# Fitting a minibinder to a bacterial acetyltransferase

How can a small protein suit a surface where charged and greasy groups lie side by side? This site on the bacterial [ribosomal protein bS18]-alanine N-acetyltransferase mixes arginines with leucines in one region, and aromatic rings with glutamates in another. A partner has to cover nonpolar surface while compensating polar groups for the water it displaces.

The target's sequence is: MRRSDLAAVVELERRTFAHPWTARLFLRELRLPFSKIVVARSSEAGEGRVVGYICRWLRDGDVEIQNVAVHPDWRRRSIARSLVESVLAEAAEVGAERVLLEARRHNQPAIDLYRSLGFVETGIRRRYYADGEDALLMERRPIRGDA

The starting binder, a helical protein of 67 residues, is: MSEEQEKIKDKFIDWYNFDPEEAKKAYEEGKKLGFTDEMFEEFKKIAEKENDEFFRDPDALRRKHKR

Computed backbone of the complex, before any changes:
């Protein structure tokens, strides 16, 4: 993600979440040395529109997925899957020990996607989200390129 | 505070730590809408405090922003 993507990412965020991240939160994220935001673009003509993003932290040998968003009009499993696969590929390339995430316990589409990508449940954090919903903790070991 | 004033306040706070030119534009627009220099000093304090808290402990602050 480049700073020039900020306006599009903020607009996507506002369309996707009831409590969206602010522009300044994304700007702070870009200054963290262990953080990376990868954007997904449509193949439409011209500059290609941002249709999704993934934020991950890479530190201490672990990869932590912080957020995944896909524009409502492009809500197909292929975009979210591709974003997560890009993080899994990076984790394998750098030799990370595991990839971790939290998902809303009742977000069955996300949980199904992560299970299909080899993530397994490792626990639950009660009342983790601001509205009181529990988080499902999930992780996977990256697939090594020498398999 | 009007909707236009809220947007200018947010623009100033968003950019204060990241882009002096955008923050200056928001300051100049806000003055036209009746914001005082005292109000902008409060906005600076909000922006600085949020920035300092985030970089001091991003894990603790990230939990407040999970979705």
């Amino acid at each position: 993600m480049r700073r020039s993507d900020l306006a599009a990412v903020v607009e996507l965020e506002r369309r996707t979440f009831a409590h969206p991240w602010t522009a300044r939160l994304f700007l702070r994220e870009l200054r963290l040395p262990f953080s990376k935001i990868v954007v997904a673009r449509s193949s439409e003509a011209g500059e290609g529109r941002v249709v999704g993003y993934i934020c991950r932290w890479l530190r201490d040998g672990d990869v932590e997925i912080q957020n995944v968003a896909v524009h409502p009009d492009w809500r197909r499993r292929s975009i979210a899957r591709s974003l997560v696969e890009s993080v899994l590929a990076e984790a394998a390339e750098v030799g990370a020990e595991r990839v971790l995430l939290e998902a809303r316990r009742h977000n069955q589409p996300a949980i199904d996607l992560y299970r299909s990508l080899g993530f397994v449940e490792t626990g639950i954090r009660r009342r983790y989200y601001a509205d009181g919903e529990d988080a499902l903790l999930m992780e996977r070991r990256p697939i090594r390129g020498d398999a | 505070m009007s909707e236009e004033q809220e947007k200018i306040k947010d623009k100033f706070i968003d950019w204060y730590n990241f882009d002096p030119e955008e923050a200056k534009k928001a300051y100049e627009e806000g003055k036209k809408l009746g914001f005082t220099d005292e109000m902008f000093e409060e906005f600076k304090k909000i922006a600085e405090k949020e920035n300092d808290e985030f970089f001091r402990d991003p894990d603790a602050l990230r939990r407040k922003h999970k979705r």

Every verdict on binding here comes from a prediction, and the structures too are computed rather than measured. Each candidate carries one or more replacements in the binder and is compared with the working design, the best one so far.

## The first loop, third helix and tail

What does N17Q do in the loop after the binder's first helix?

N17Q is predicted to bind worse and is not kept. Binder N17 makes a backbone hydrogen bond to target R31, whereas the glutamine candidate cannot be placed reliably. Glutamine offers the same backbone groups, so that contact does not explain the loss.

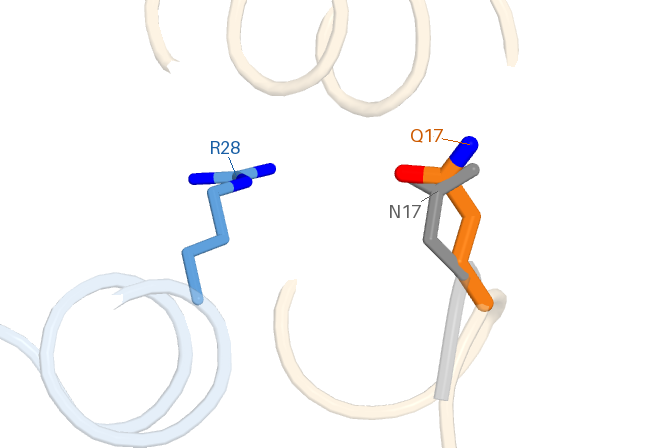
N17Q is shown with target R28, with the old side chain gray, the new one orange and the target blue, as in all close-ups. These views use one predicted model apiece and draw its polar contacts as dashes; the text follows the consensus of the predictions, so the two can differ.

How does F54R/P58Y/D59H fare?

It underperforms in silico, and the binder sits differently. Binder F54 rests against target L25, R28 and L32, while R54 contacts target W21 and L25 and pairs with E29. Position 58 moves from target L32 and W57 to Y128 and Y129, and position 59 trades its salt bridge with target R59 for a backbone hydrogen bond to Y128. The new contacts apparently fail to repay the old, though no single replacement can be blamed.

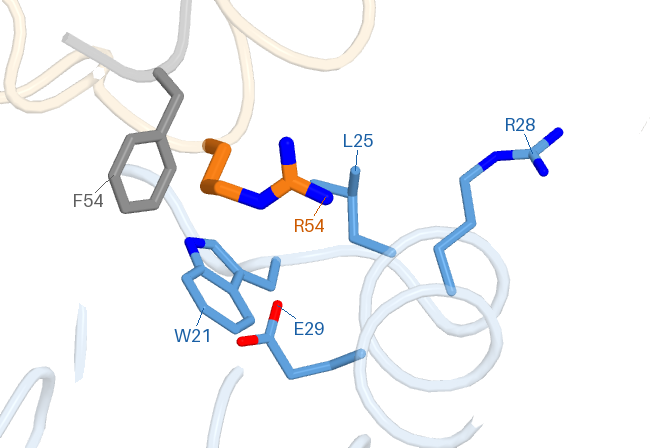
F54R is shown with target W21, L25, R28 and E29, the old binder overlaid on the new pose.

What comes of F18Y/K66N/R67K?

The calculation strongly disfavors it and finds no dependable binding mode. In the working design, binder F18 lies against target L27, R28 and R31, while binder K66 and R67 pair with target E102 and E13, respectively. Adding a hydroxyl to the ring, removing a charge and shortening the last side chain could each contribute.

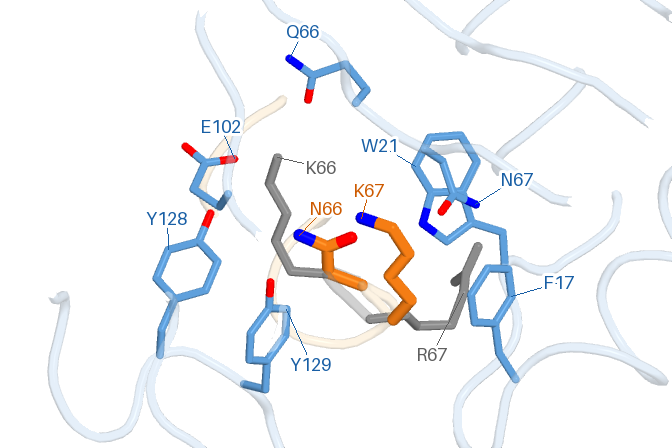
K66N and R67K appear with target F17, W21, Q66, E102 and Y129.

And E50Y/F54E/P58I?

This candidate comes out far behind in the prediction, with its placement unresolved. It removes the acid that pairs with target R24 and R28, puts a charge where a ring covers target L25 and L32, and replaces the proline beside target W57. Giving up both charge pairing and nonpolar cover is a plausible cause.

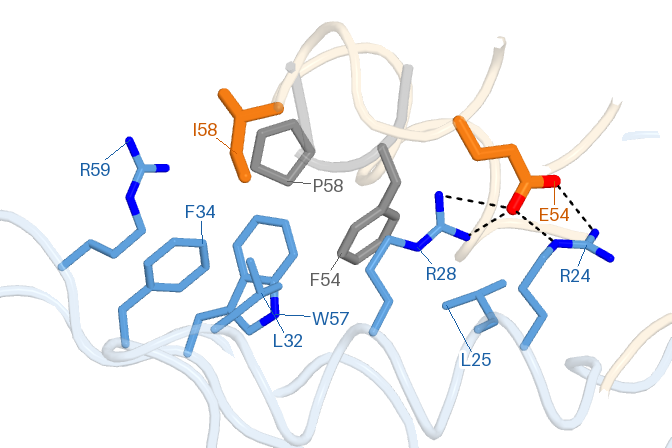
F54E and P58I appear with target L25, R28, L32 and W57.

## The tail and fourth helix

What happens with R67N at the binder's very end?

R67N is predicted to be tolerated, leaving things about level, and is not adopted. The arginine forms a salt bridge with target E13, leans on F17 and W21, and bonds to the backbone of H19. The asparagine still reaches target E13 through a hydrogen bond, keeps F17 and adds a backbone hydrogen bond to R104. A positive side chain therefore seems optional here.

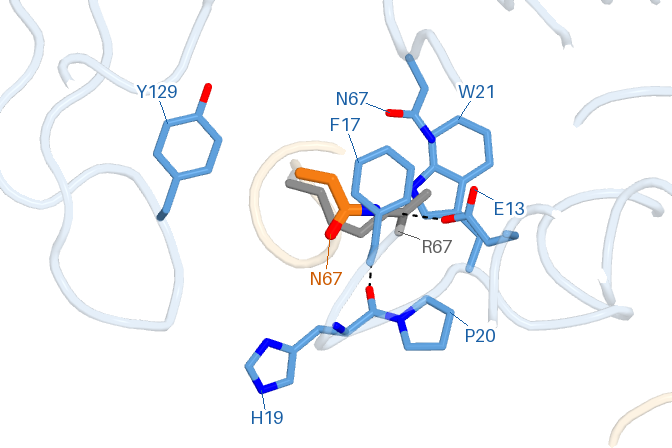
R67N is drawn with target E13, F17, H19 and W21.

How about K66H, one position earlier?

The calculation disfavors K66H. Lysine pairs with target E102, hydrogen-bonds to target Q66 and lies along Y128 and Y129, but histidine only grazes target H19 and Y129. Binder H65 also loses its backbone bond to target W21, and new packing elsewhere, on target R24 and W57, does not compensate. Lysine's reach and charge probably both matter.

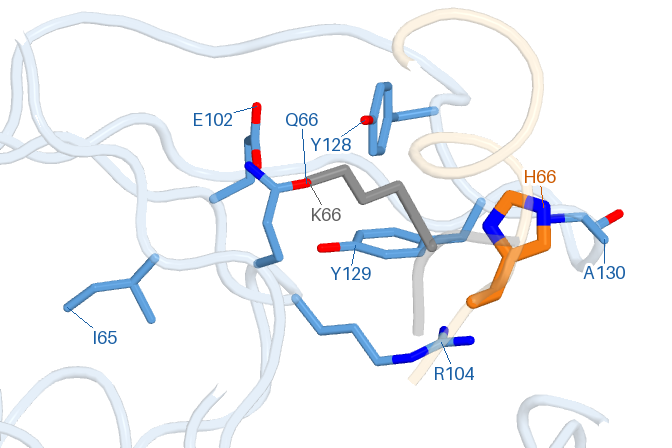
K66H is drawn with target Q66, E102, Y128 and Y129.

Where does F18E/P58I/D59W land?

The combination is predicted to be severely damaging, and no trustworthy complex emerges. A charge replaces the ring beside target L27, the proline against target L32 and W57 goes, and so does the acid paired with target R59. Their separate costs cannot be told apart.

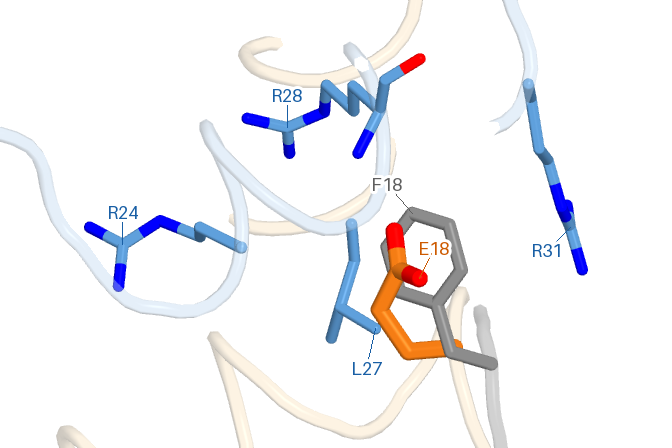
F18E is shown among target R24, L27, R28 and R31.

What is the effect of I13V/N17D/P58A?

It underperforms by a wide margin in silico and has no settled position on the target. Valine trims the side chain touching target R24, aspartate adds charge at the residue bonded to target R31, and alanine removes the ring against target L32 and W57. Lost packing or altered backbone preferences might be responsible.

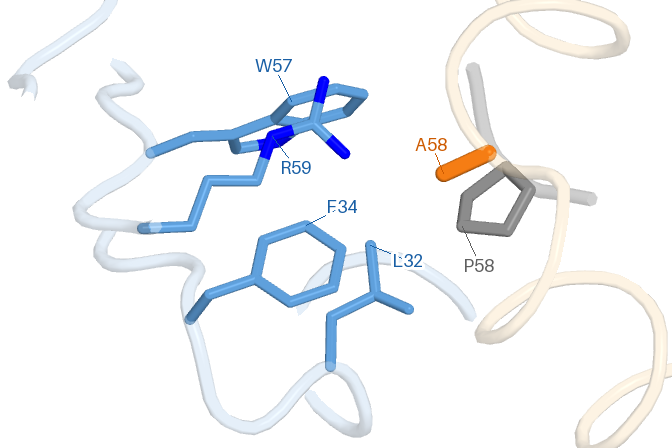
P58A is shown with target L32, F34, W57 and R59.

What does D59Y do by itself?

D59Y comes out behind in the prediction, so the starting sequence remains the working design. The binder's aspartate forms a salt bridge with target R59, though it also sits near the like charge of target E64. Tyrosine lies against target W57 and R59 and hydrogen-bonds to the latter. The charge pair appears to be worth more than the added packing.

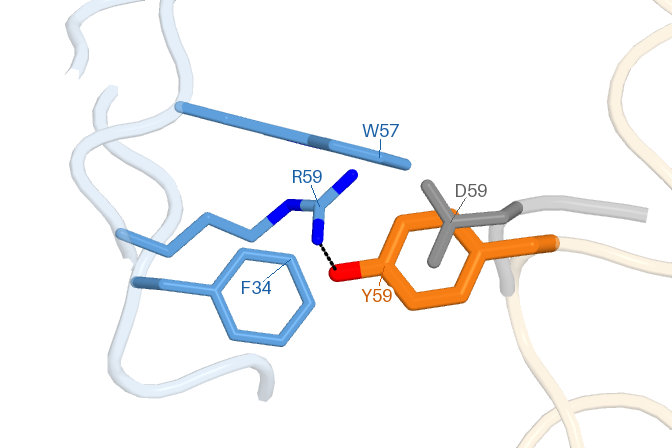
D59Y appears beside target F34, W57 and R59.

## Around the target's arginine-rich helix

How does D10E in the binder's first helix compare?

D10E is predicted to bind better and enters the working design. Aspartate only brushes target R24, whereas glutamate forms a salt bridge with it, presumably because the extra methylene carries the charge within reach. Binder F18 also gains contact with target R24, and binder P58 with target F34.

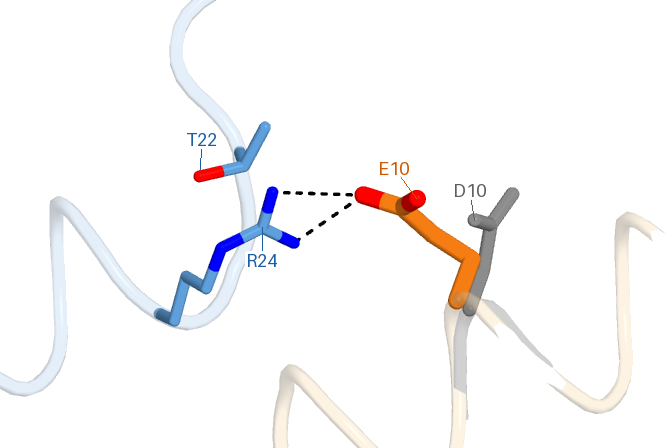
D10E appears beside target T22 and R24.

What about D14W, a turn farther along?

D14W is heavily disfavored by the calculation, which cannot dock the candidate convincingly. Binder D14 sits against target A23 and forms a salt bridge with R24. Tryptophan cannot supply that charge and may be too bulky for the space.

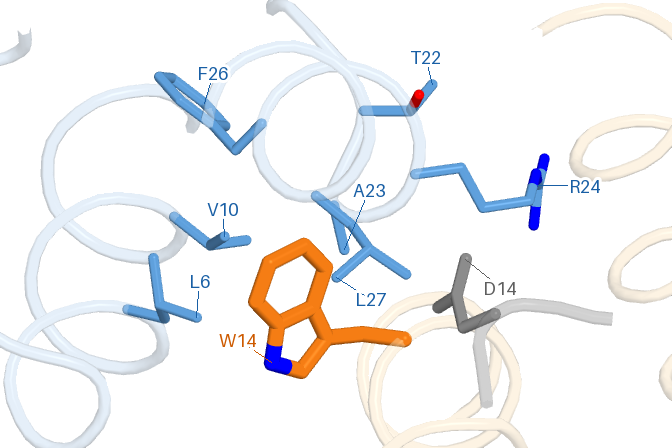
D14W is drawn with target A23, R24, F26 and L27.

What follows from N51F in the third helix?

Predicted binding is much worse, and the arrangement of the complex becomes uncertain. Binder N51 hydrogen-bonds to target R28. A phenyl ring has no oxygen to accept that bond, and it may crowd an arginine already flanked by binder E50, F54 and F55.

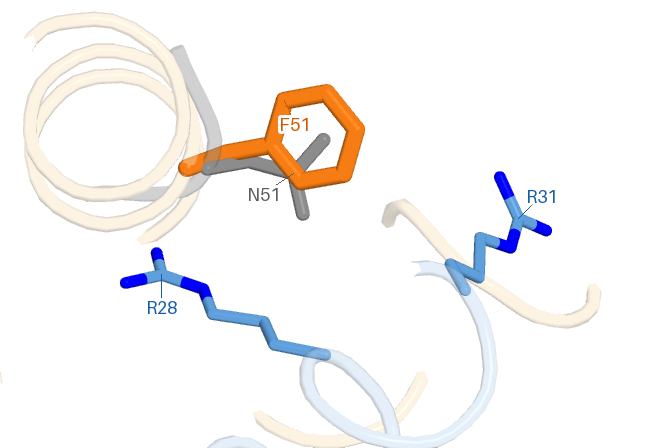
N51F is drawn with target R28 and R31.

How does I13L turn out?

I13L outperforms the working design in silico and is carried forward. Both isomers rest on target R24. With leucine, neighboring binder D14 gains a hydrogen bond to that arginine's backbone, while binder P58 loses touch with target F34. The different branching may let the first helix settle more snugly.

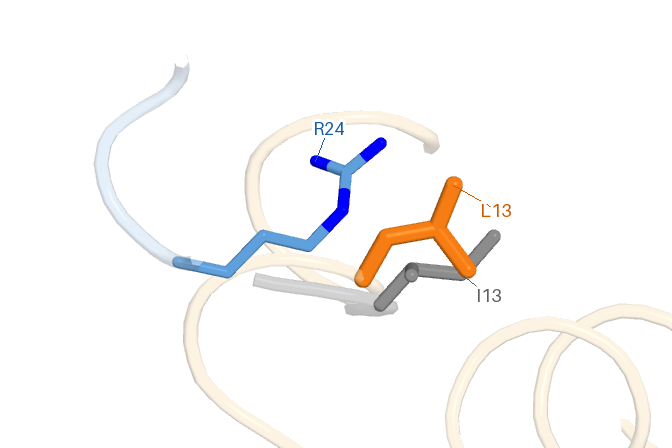
I13L is shown next to target R24.

What does F18A do to the design?

F18A is predicted to be highly damaging, leaving no credible bound arrangement. The binder's ring spans target R24, L27, R28 and R31, where leucine and the arginines' carbon stems offer nonpolar surface. A methyl group cannot cover it, and since this replacement stands alone, it points to F18 as an anchor.

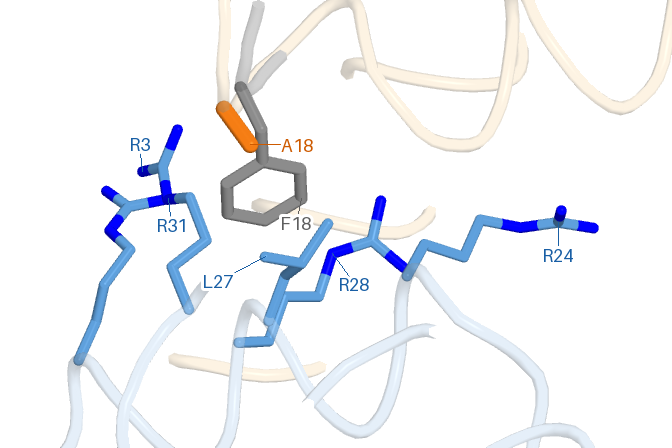
F18A is shown among target R24, L27, R28 and R31.

## The fourth helix and the loop positions

What is the result of L61F in the fourth helix?

L61F is predicted to be advantageous and joins D10E and I13L. Leucine has no lasting contact with the target, while phenylalanine just reaches target L25 and R28. Binder R67 gains packing on target H19, and binder H65 loses it on target L25. The larger ring may fill out the interface's edge, but such light contacts do not fully explain the gain.

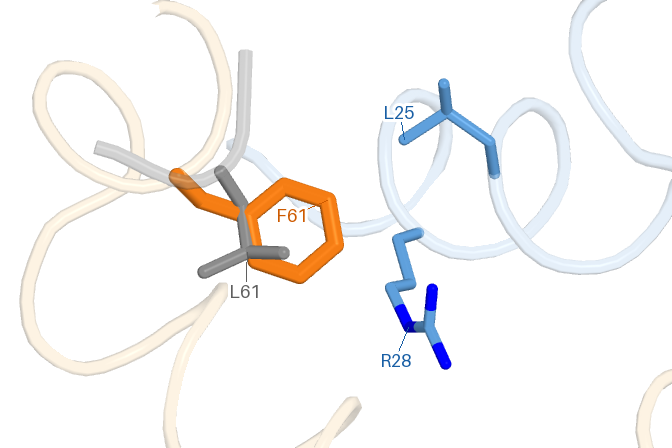
L61F appears with target L25 and R28.

How does L13D/R62L/R67N perform?

It comes out ahead in the prediction and becomes the working design. Binder R62 gives up a salt bridge with target E29 and a hydrogen bond to target Q66, and leucine instead nestles among target W21, L25, W57 and Q66. Binder N67 keeps links to target E13, F17 and R104, but drops those to target H19, W21 and N67. Binder D13 hardly meets target R24, and binder E10 loses its salt bridge there.

Elsewhere, binder D59 and F61 gain packing on target W57 and L25, respectively, while binder R63 approaches the like charge of target R125. Leucine's fit among nonpolar neighbors is one possible explanation, but no candidate isolates it, and R67N alone makes little difference in the starting design.

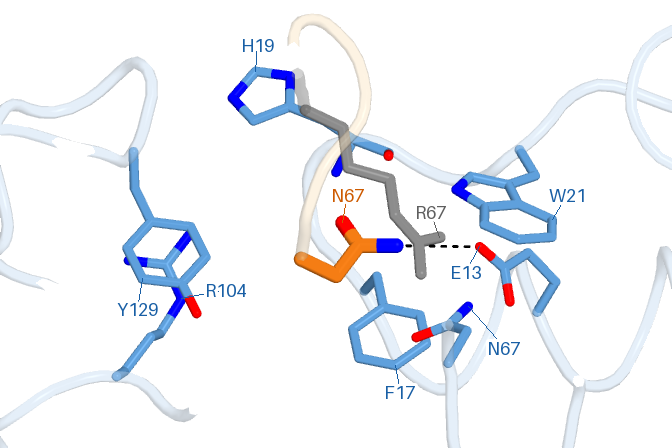
R67N is shown with target E13, F17, W21 and R104, the old binder overlaid on the new pose.

What does N67Y bring to the binder's tail?

N67Y is predicted to bind worse and is set aside. Tyrosine keeps the backbone hydrogen bond to target R104 but leaves target E13 and F17 for H19 and A130. Binder H65 also loses its hold on target W21 and L25, suggesting that the large ring shifts the tail.

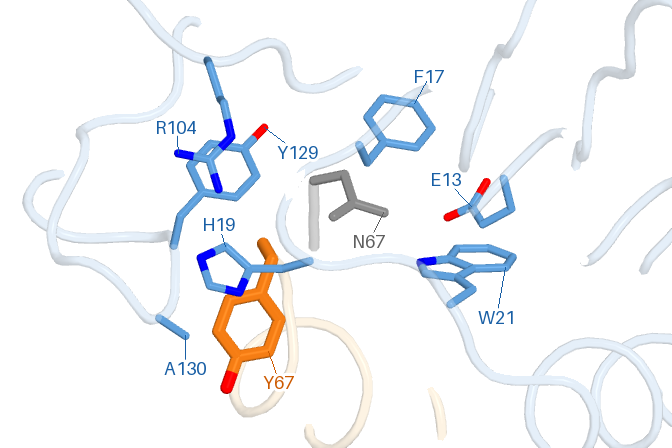
N67Y is drawn with target E13, F17, H19, R104 and A130.

And F18H, back in the first loop?

F18H underperforms in silico. Histidine still lies against target R24, L27 and R28 but no longer against R31. A smaller, more polar ring seems to do part of phenylalanine's job, which fits a milder loss than with alanine.

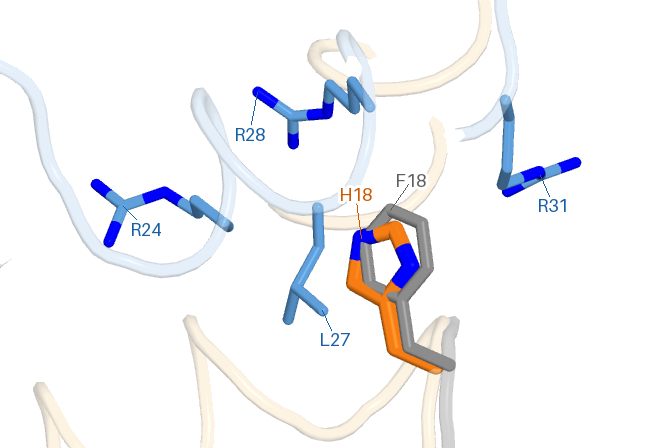
F18H is drawn with target R24, L27, R28 and R31.

Where does D13T/F18M/L62G stand?

It falls far behind in the prediction, without a reliable model of the complex. Binder D13 has little contact to lose, but methionine removes the ring at position 18, and glycine strips away the side chain lying against target W21 and W57. Glycine may also loosen the fourth helix, though the effects cannot be separated.

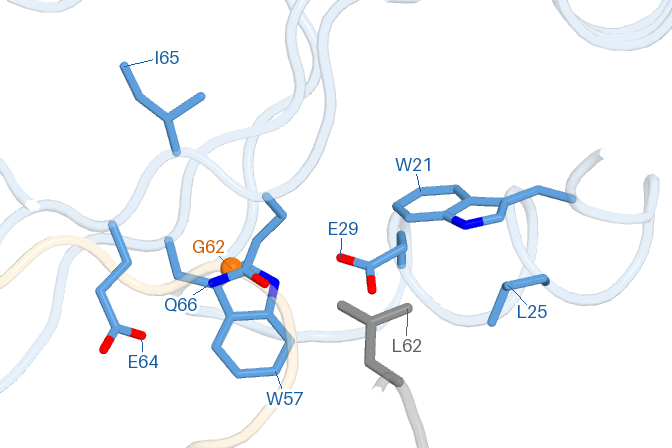
L62G appears with target W21, L25, W57 and Q66.

## The whole interface

The best design overall carries D10E/I13D/L61F/R62L/R67N relative to the start. It is predicted to bind far better than the starting binder, and its interface is modelled with confidence.

Its sequence is: MSEEQEKIKEKFDDWYNFDPEEAKKAYEEGKKLGFTDEMFEEFKKIAEKENDEFFRDPDAFLRKHKN

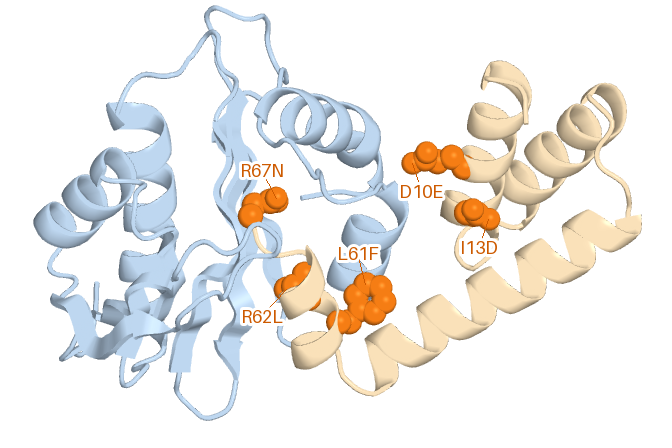
The final complex shows the target in pale blue and the binder in pale orange, with side chains that differ from the start as orange spheres.

So what does this target want from a binder?

Along the arginine-rich helix, the predictions favor polar partners for the charged tips and nonpolar rings over the surface between them. Binder D14 and E50 supply acids for target R24, binder E50 and N51 engage target R28, and binder N17 makes a backbone bond to target R31. Phenylalanine is the preferred residue among those tried at binder position 18. Binder W15, F54, F55 and P58 extend the nonpolar cover and D19 pairs with target R3, although none of these is tested alone.

Toward the other end, the predictions favor an acid at binder position 59 for target R59, phenylalanine at 61 beside target L25, and lysine at 66 for target E102. Leucine at 62 fits against target W21 and W57 as part of a favored combination. At 67, either arginine or asparagine can reach target E13. The gains at binder positions 10 and 13 offer a looser guide, since their contacts with target R24 fade in the final design.

The predictions argue against shrinking binder F18 or making it polar, lengthening N17 to glutamine, and putting aromatic rings in place of binder D14, N51, D59, K66 or N67. Where a side chain already holds a salt bridge or hydrogen bond, a bulky ring is generally a poor trade in these models.